Designing a minibinder against SAP18

The target is SAP18, a histone deacetylase complex subunit from Parabasalia, and the sequence used may be one domain of it. Its binding site combines strands with neighboring loops, and a 76-residue minibinder meets it mainly through helices 2 and 3.

Target sequence: MTVVDRIEVCPTLIRTFFQKDNHHTVAEFAKEFPSPEAYVYTWKDATLRELSYTIIRTAKLSDVKTLSFMMVIPNMTEGGWQMQNLGTIDLEDMNLVETTTLEGYDFVPGFMLDIAYTTNE

Starting binder: MTAEERKKRRRRKIKKGSKIPVDPWGGFLEWFDEVIEKKSKEPGFTEEDEKKLFDKQFKEAKANAEQVMAITKAAQ

This is the structural model for those sequences.
Amino acid sequence: MTVVDRIEVCPTLIRTFFQKDNHHTVAEFAKEFPSPEAYVYTWKDATLRELSYTIIRTAKLSDVKTLSFMMVIPNMTEGGWQMQNLGTIDLEDMNLVETTTLEGYDFVPGFMLDIAYTTNE
Amino acid sequence: MTAEERKKRRRRKIKKGSKIPVDPWGGFLEWFDEVIEKKSKEPGFTEEDEKKLFDKQFKEAKANAEQVMAITKAAQ
Repeated sequence: MTVVDRIEVCPTLIRTFFQKDNHHTVAEFAKEFPSPEAYVYTWKDATLRELSYTIIRTAKLSDVKTLSFMMVIPNMTEGGWQMQNLGTIDLEDMNLVETTTLEGYDFVPGFMLDIAYTTNE
Repeated sequence: MTAEERKKRRRRKIKKGSKIPVDPWGGFLEWFDEVIEKKSKEPGFTEEDEKKLFDKQFKEAKANAEQVMAITKAAQ
């Protein structure tokens, strides 16, 4: 597991897509990319919990309770996309210690994230 | 020069040096502002050092962002 010196190392761009309650589908990515979209800058040592806070800040989301993450993976030979579930973060669950990072999920530049979130209201 | 004026200068430089619109650069600029705030507390860190650091980091960020956009466009 690599720990990044975040003063010396520039963060990288991830395209993220978010929607209340439900994930977008592969078919939606095959057409016009969904809205809304947020451009997130982070490092390979980021966890899903850290990403949750970054997405909330960047997309200006309110009253978020959970965030479900799917990795959106390009098929460079045949075109199109596939989606892989990464997990769900419950922001109120402070007992769950997450140590798996983007690097640990084999995330690489060009992969995107789809986020289905719930709210407290 | 004020922090606001330096921020505007950096946005103009991105506009001149990037094919990607400025709006996707918000997270990069927030990170760079944080880096500069920390480095400016170090003795001997000058405004010229800040400019050189920005040019170096923007070059890396530009290459990364262009790669990401090209990959996602090619798969679409």

All structures and binding changes here come from computational modelling, not measurement. Each variant mutates the binder and is compared with the running best, initially the starting design.

What happens with K39M/I71F, one mutation in each of those helices? The variant is predicted to weaken binding. Met39 cannot keep lysine's salt bridge to the target's Glu8. Phe71 adds the target's Pro74 to its contact with Gly110, but binder Ala75 loses Pro74 and its backbone hydrogen bond to the target's Gly80. Either mutation could be responsible.

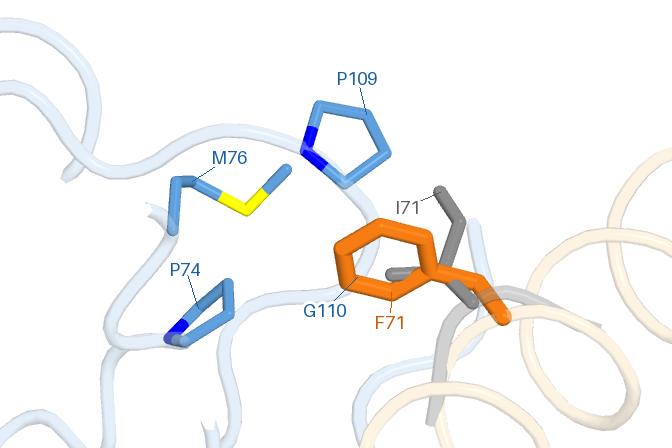
I71F beside target Pro74 and Gly110, with the old side chain gray, the new one orange and target residues blue. Here and below, any dashes link polar atoms that lie close in one sampled model; a bond that most other predictions lack is treated as absent in the text.

How does I20V/E60Q, in a loop and helix 3, fare? It scores above the start and becomes the running best. Position 20 has no lasting target contact either way, and Gln60 gives up glutamate's faint touch on the target's Cys10. Binder Met69 gains packing against the target's Tyr39, but the mutated residues' own contacts do not explain the gain.

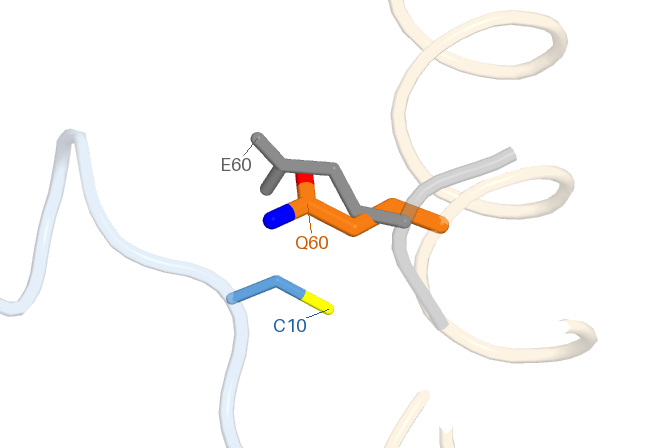
E60Q with target Cys10.

What about N64D/Q76L, in helix 3 and the loop after it? The calculation disfavors it. Asn64 packs against the target's Thr12 and hydrogen-bonds to the Leu13 backbone, while aspartate, whose side chain cannot donate a hydrogen bond, does neither. Leu76 stays on the target's Phe33 but loses glutamine's bond to the Lys31 backbone. Both amides may matter.

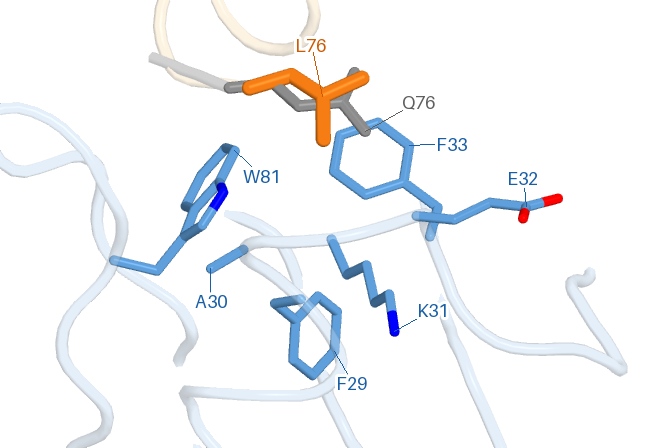
Q76L among target Lys31, Glu32 and Phe33.

Does K39E/A61Q help or hurt? It is expected to hurt badly, and the model cannot place the binder with confidence. Glu39 would put a negative charge near the target's Glu8, and Gln61 adds bulk where alanine just grazes the target's Cys10. Repulsion and crowding are plausible, but there is no reliable structure to check.

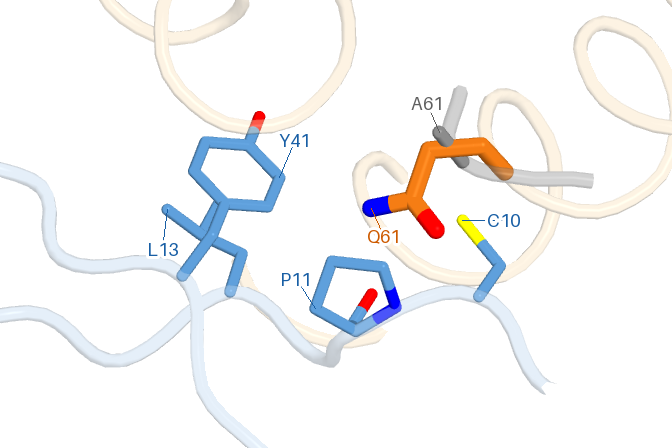
A61Q with target Cys10, Pro11, Leu13 and Tyr41.

How does E30N/A61G, again spanning both helices, compare? It scores level with the running best and is not kept. Asn30 drops the salt bridge to the target's Arg57, while Gly61 grazes Cys10 as alanine does. That bridge therefore looks dispensable.

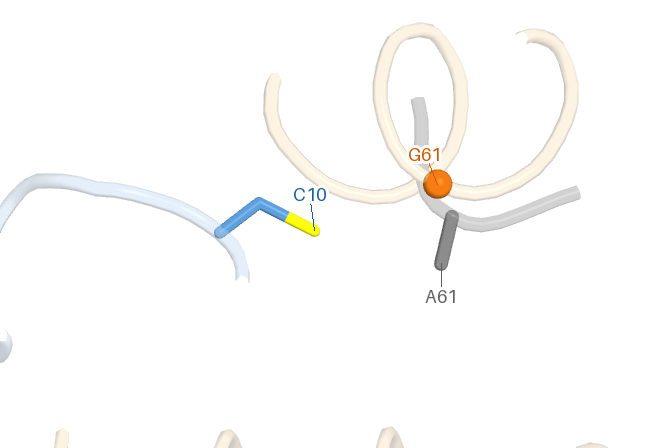
A61G with target Cys10.

What does I71P do in helix 3? It is predicted to destabilize the complex. Proline loses isoleucine's contact with the target's Gly110, and neighboring binder Thr72 comes away from the target's Phe33, Gly110 and Met112. Proline lacks the backbone NH a helix uses, so it may distort this stretch.

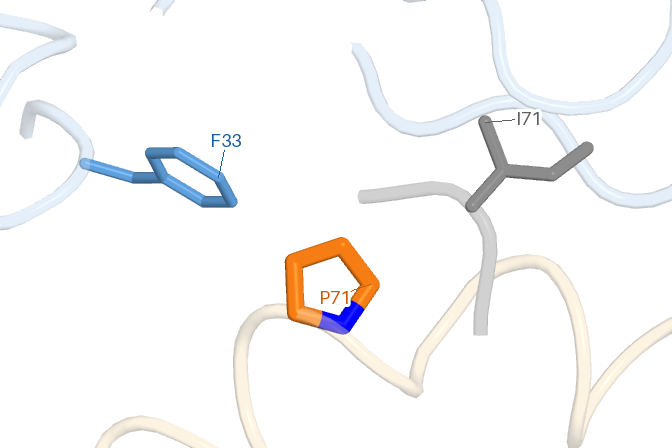
I71P with target Phe33, the old binder overlaid on the new pose.

Where does V35T/K39A, both in helix 2, land? Far below the running best. The more polar Thr35 only skims the target's Ile7, where valine packs, and Ala39 has no salt bridge to Glu8. Binder Trp31 and Lys38 also lose the target's Val9 and Ile7, respectively, suggesting that the hold on this whole loop loosens.

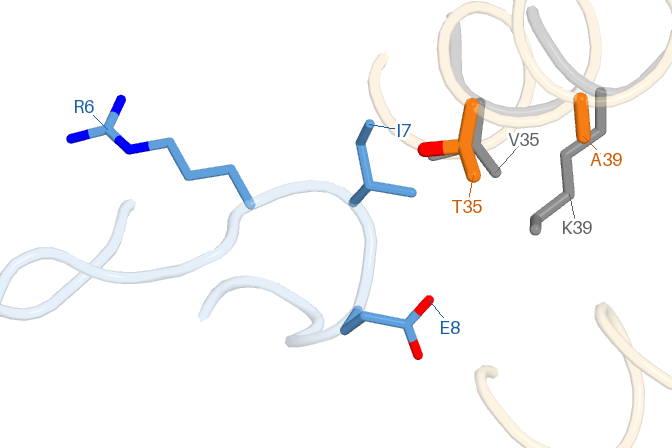
V35T/K39A with target Arg6, Ile7 and Glu8.

And K39N/V68W? This variant is strongly disfavored, with no dependable binding arrangement predicted. Asn39 lacks the charge to pair with the target's Glu8, and tryptophan may be too large for valine's place against the target's Leu13 and Arg15. Every Lys39 replacement so far scores lower, though always alongside another mutation.

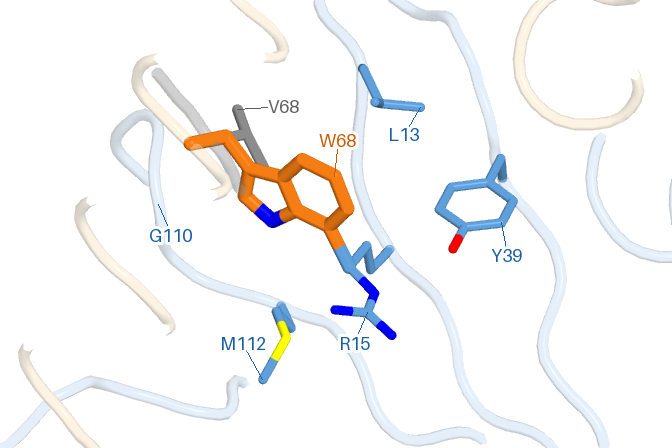
V68W with target Leu13, Arg15 and Tyr39.

What comes of T72L/Q76W, near the binder's C-terminus? It is expected to hurt. Thr72 hydrogen-bonds to the target's Arg15 and nestles against Phe33, Trp81, Gly110 and Met112, whereas leucine keeps only Phe33. Trp76 trades the target's Phe33 and Lys31 backbone for packing on Glu32. Larger, greasier side chains seem a poor substitute for these polar ones.

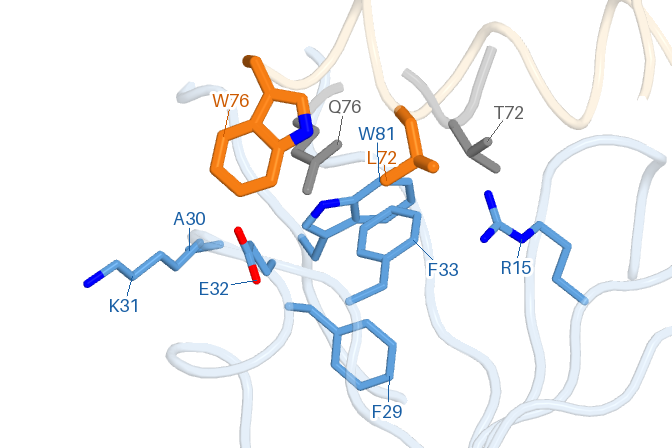
T72L/Q76W with target Arg15, Lys31, Glu32, Phe33 and Trp81.

How does the calculation treat A61V/T72F in helix 3? It predicts weaker binding. Val61 gains packing against the target's Cys10 and Tyr41. Phe72 keeps the target's Phe33 and Trp81 but loses Gly110, Met112 and the Arg15 hydrogen bond. As with leucine, the missing polar group is a likely cost, though the second mutation prevents a firm verdict.

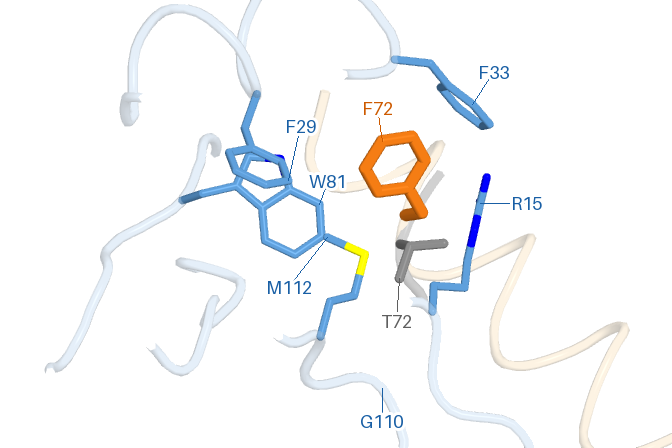
T72F with target Arg15, Phe33, Trp81 and Met112.

What if both helices receive an aromatic residue, as in E30F/A61W? The complex is predicted to be much less stable. Trp61 reaches the target's Tyr41, but binder Phe28 loses that residue and binder Pro24 loses the target's Tyr39, despite new contacts elsewhere. Phe30 abandons the target's Arg57, a loss tolerated earlier, so crowding by tryptophan is the likelier cause.

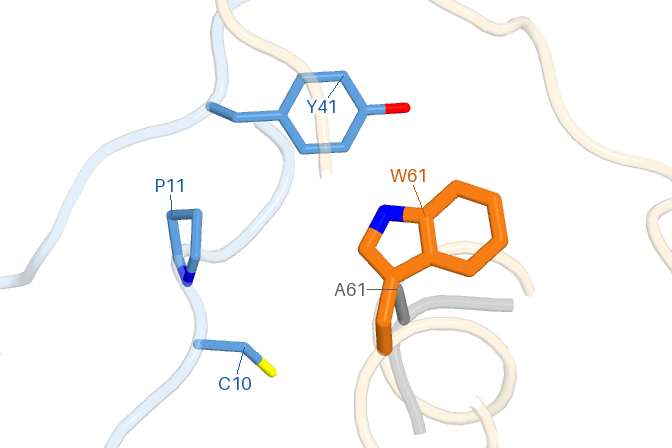
A61W with target Cys10, Pro11 and Tyr41.

What is the effect of G27L/E30S in helix 2? It scores well below the running best. Leu27 packs against the target's Val40 and Tyr41, where glycine only brushes Tyr41, and Ser30 loses the Arg57 bridge. The added packing does not explain the drop, although glycine may be what lets the helix lie close.

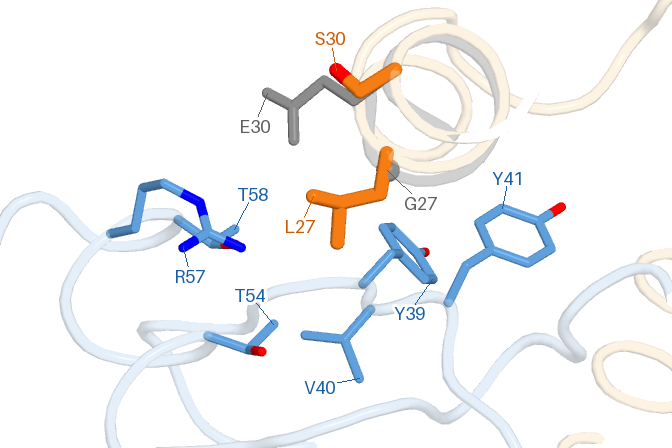
G27L/E30S with target Val40, Tyr41 and Arg57.

Is E30K/M69L favored or disfavored? It is disfavored. Lys30 replaces the salt bridge with a like charge barely in reach of the target's Arg57. Leu69 keeps the target's Arg15 but loses Tyr39, and binder Val68 slips off Arg15. Charge, shape or both could be responsible.

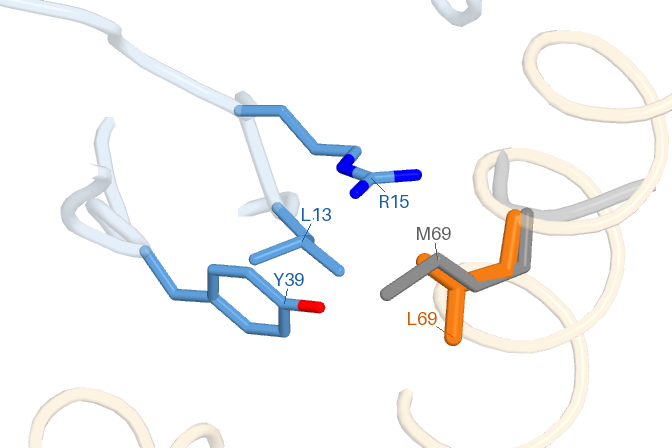
M69L with target Leu13, Arg15 and Tyr39.

What does F28P bring to helix 2? A large predicted loss of binding. Proline retains the target's Tyr41 but not Cys10, and binder Pro24 and Met69 both leave the target's Tyr39. Removing a broad aromatic ring and straining the helix probably both contribute.

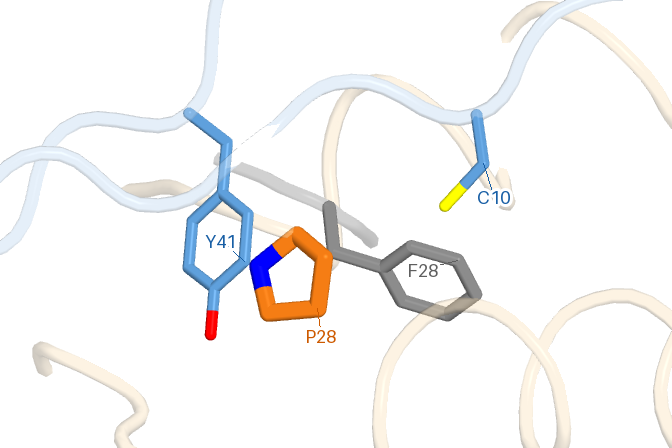
F28P with target Cys10 and Tyr41.

How does M69I, in helix 3, score? Below the running best. Methionine lies against the target's Arg15 and Tyr39, while isoleucine holds neither. Together with the leucine variant, this suggests that a long, flexible side chain reaches this surface better than a branched one.

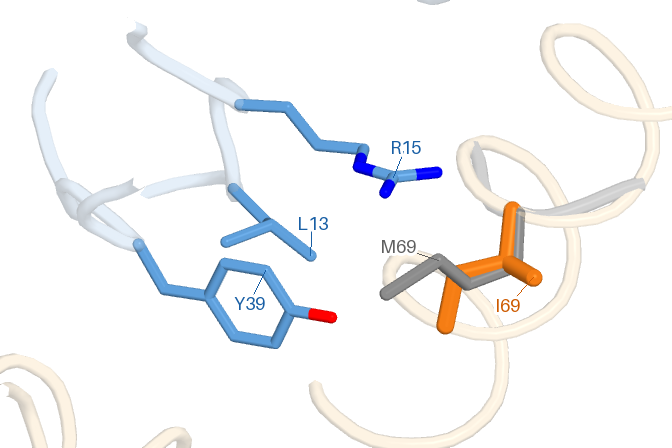
M69I with target Leu13, Arg15 and Tyr39.

What about W25Y/K73S, one in each helix? It is predicted to strengthen binding and becomes the running best. Tyr25 touches the target's Tyr41 more lightly than tryptophan does, and position 73 has no persistent contact before or after. The contacts leave this gain unexplained, and neither mutation can be credited alone.

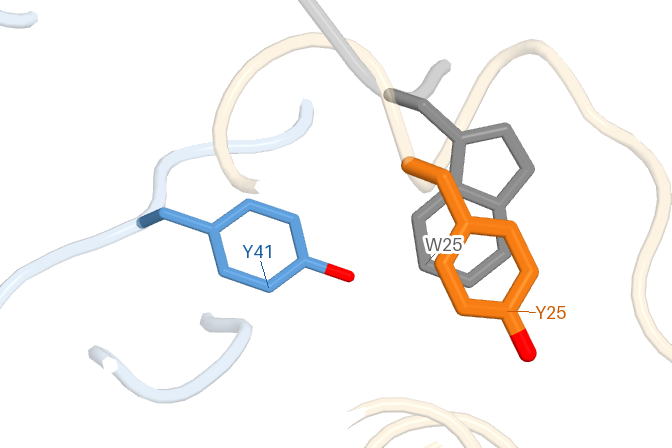
W25Y with target Tyr41.

What follows from P24V in helix 2? The calculation favors it, and it is carried forward. Valine keeps proline's packing against the target's Tyr39 and its backbone hydrogen bond to Tyr41, and it adds Leu13. The branched, nonpolar side chain seems to cover more of this hydrophobic patch without disturbing the backbone.

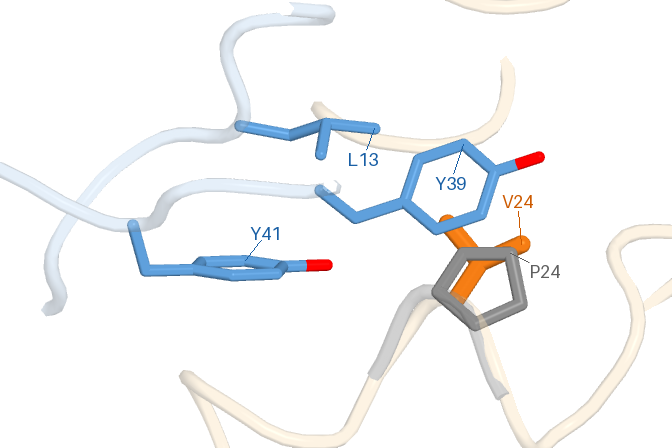
P24V with target Leu13, Tyr39 and Tyr41.

How does T72N fare in helix 3? Predicted binding is essentially unchanged, so threonine stays. Asparagine preserves the hydrogen bond to the target's Arg15 and the packing on Phe33, Trp81 and Met112, and it bonds to the Gly110 backbone. Set beside leucine and phenylalanine, it suggests that this position suits a small polar residue.

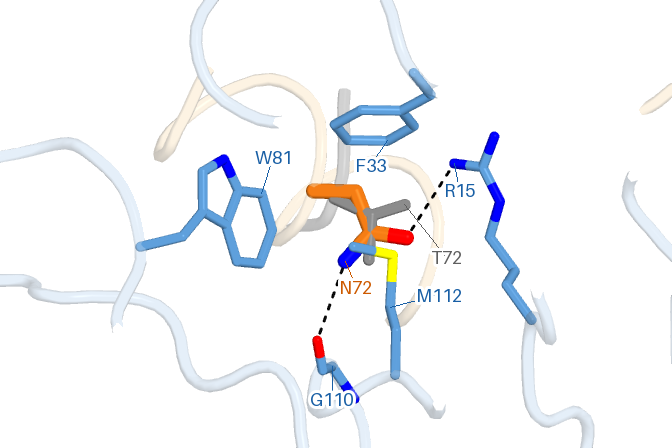
T72N with target Arg15, Phe33, Trp81, Gly110 and Met112.

And I71V/A75M, in the same helix? It scores about the same as the running best and is set aside. Val71 only skims the target's Gly110, and Met75 only skims Trp81, where the original residues pack. These edge contacts appear to have some slack.

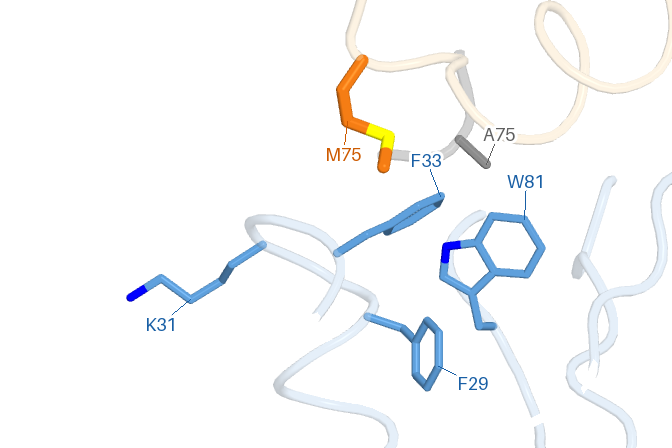
A75M with target Phe33 and Trp81, the old binder overlaid on the new pose.

The best design overall carries I20V/P24V/W25Y/E60Q/K73S. It scores far above the start, and its interface is predicted with confidence.

Final binder: MTAEERKKRRRRKIKKGSKVPVDVYGGFLEWFDEVIEKKSKEPGFTEEDEKKLFDKQFKQAKANAEQVMAITSAAQ

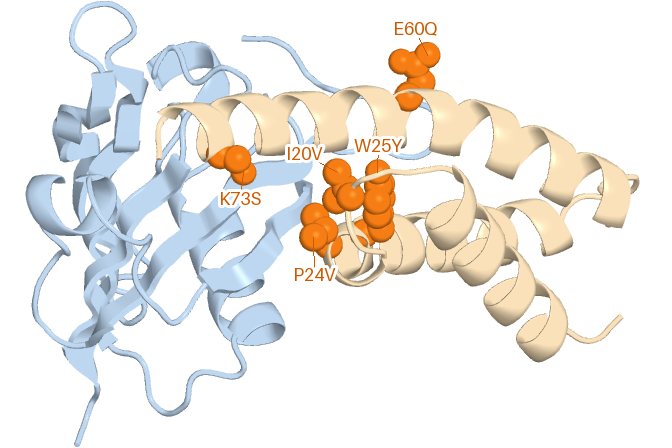
The final complex, with the target pale blue, the binder pale orange and the side chains that differ from the start as orange spheres.

What does this target want from a binder? In helix 2, the predictions favor a compact hydrophobic residue at 24 against the target's Leu13 and Tyr39, and phenylalanine at 28 against Cys10 and Tyr41. Binder Trp31, never mutated, covers the target's Val9, Cys10, Pro11 and Trp43. Nonpolar Val35 and positive Lys39 appear to suit the target's Ile7 and Glu8, though the evidence comes from paired mutations.

In helix 3, the favored design uses the amides of Gln57 (untested) and Asn64 to bond to the target's backbone. It places Val68 and flexible Met69 on the target's Leu13 and Arg15, and a small hydrogen-bonding residue, threonine or asparagine, at 72 beside Arg15. Gln76 rests on the target's Phe33.

The predictions argue against proline at binder positions 28 and 71 and branched side chains at 69. Less directly, they disfavor bulk at 27, 61, 68 and 72, and the loss of positive charge at 39. Extra contacts alone are a poor guide, since several variants gain them and still score lower.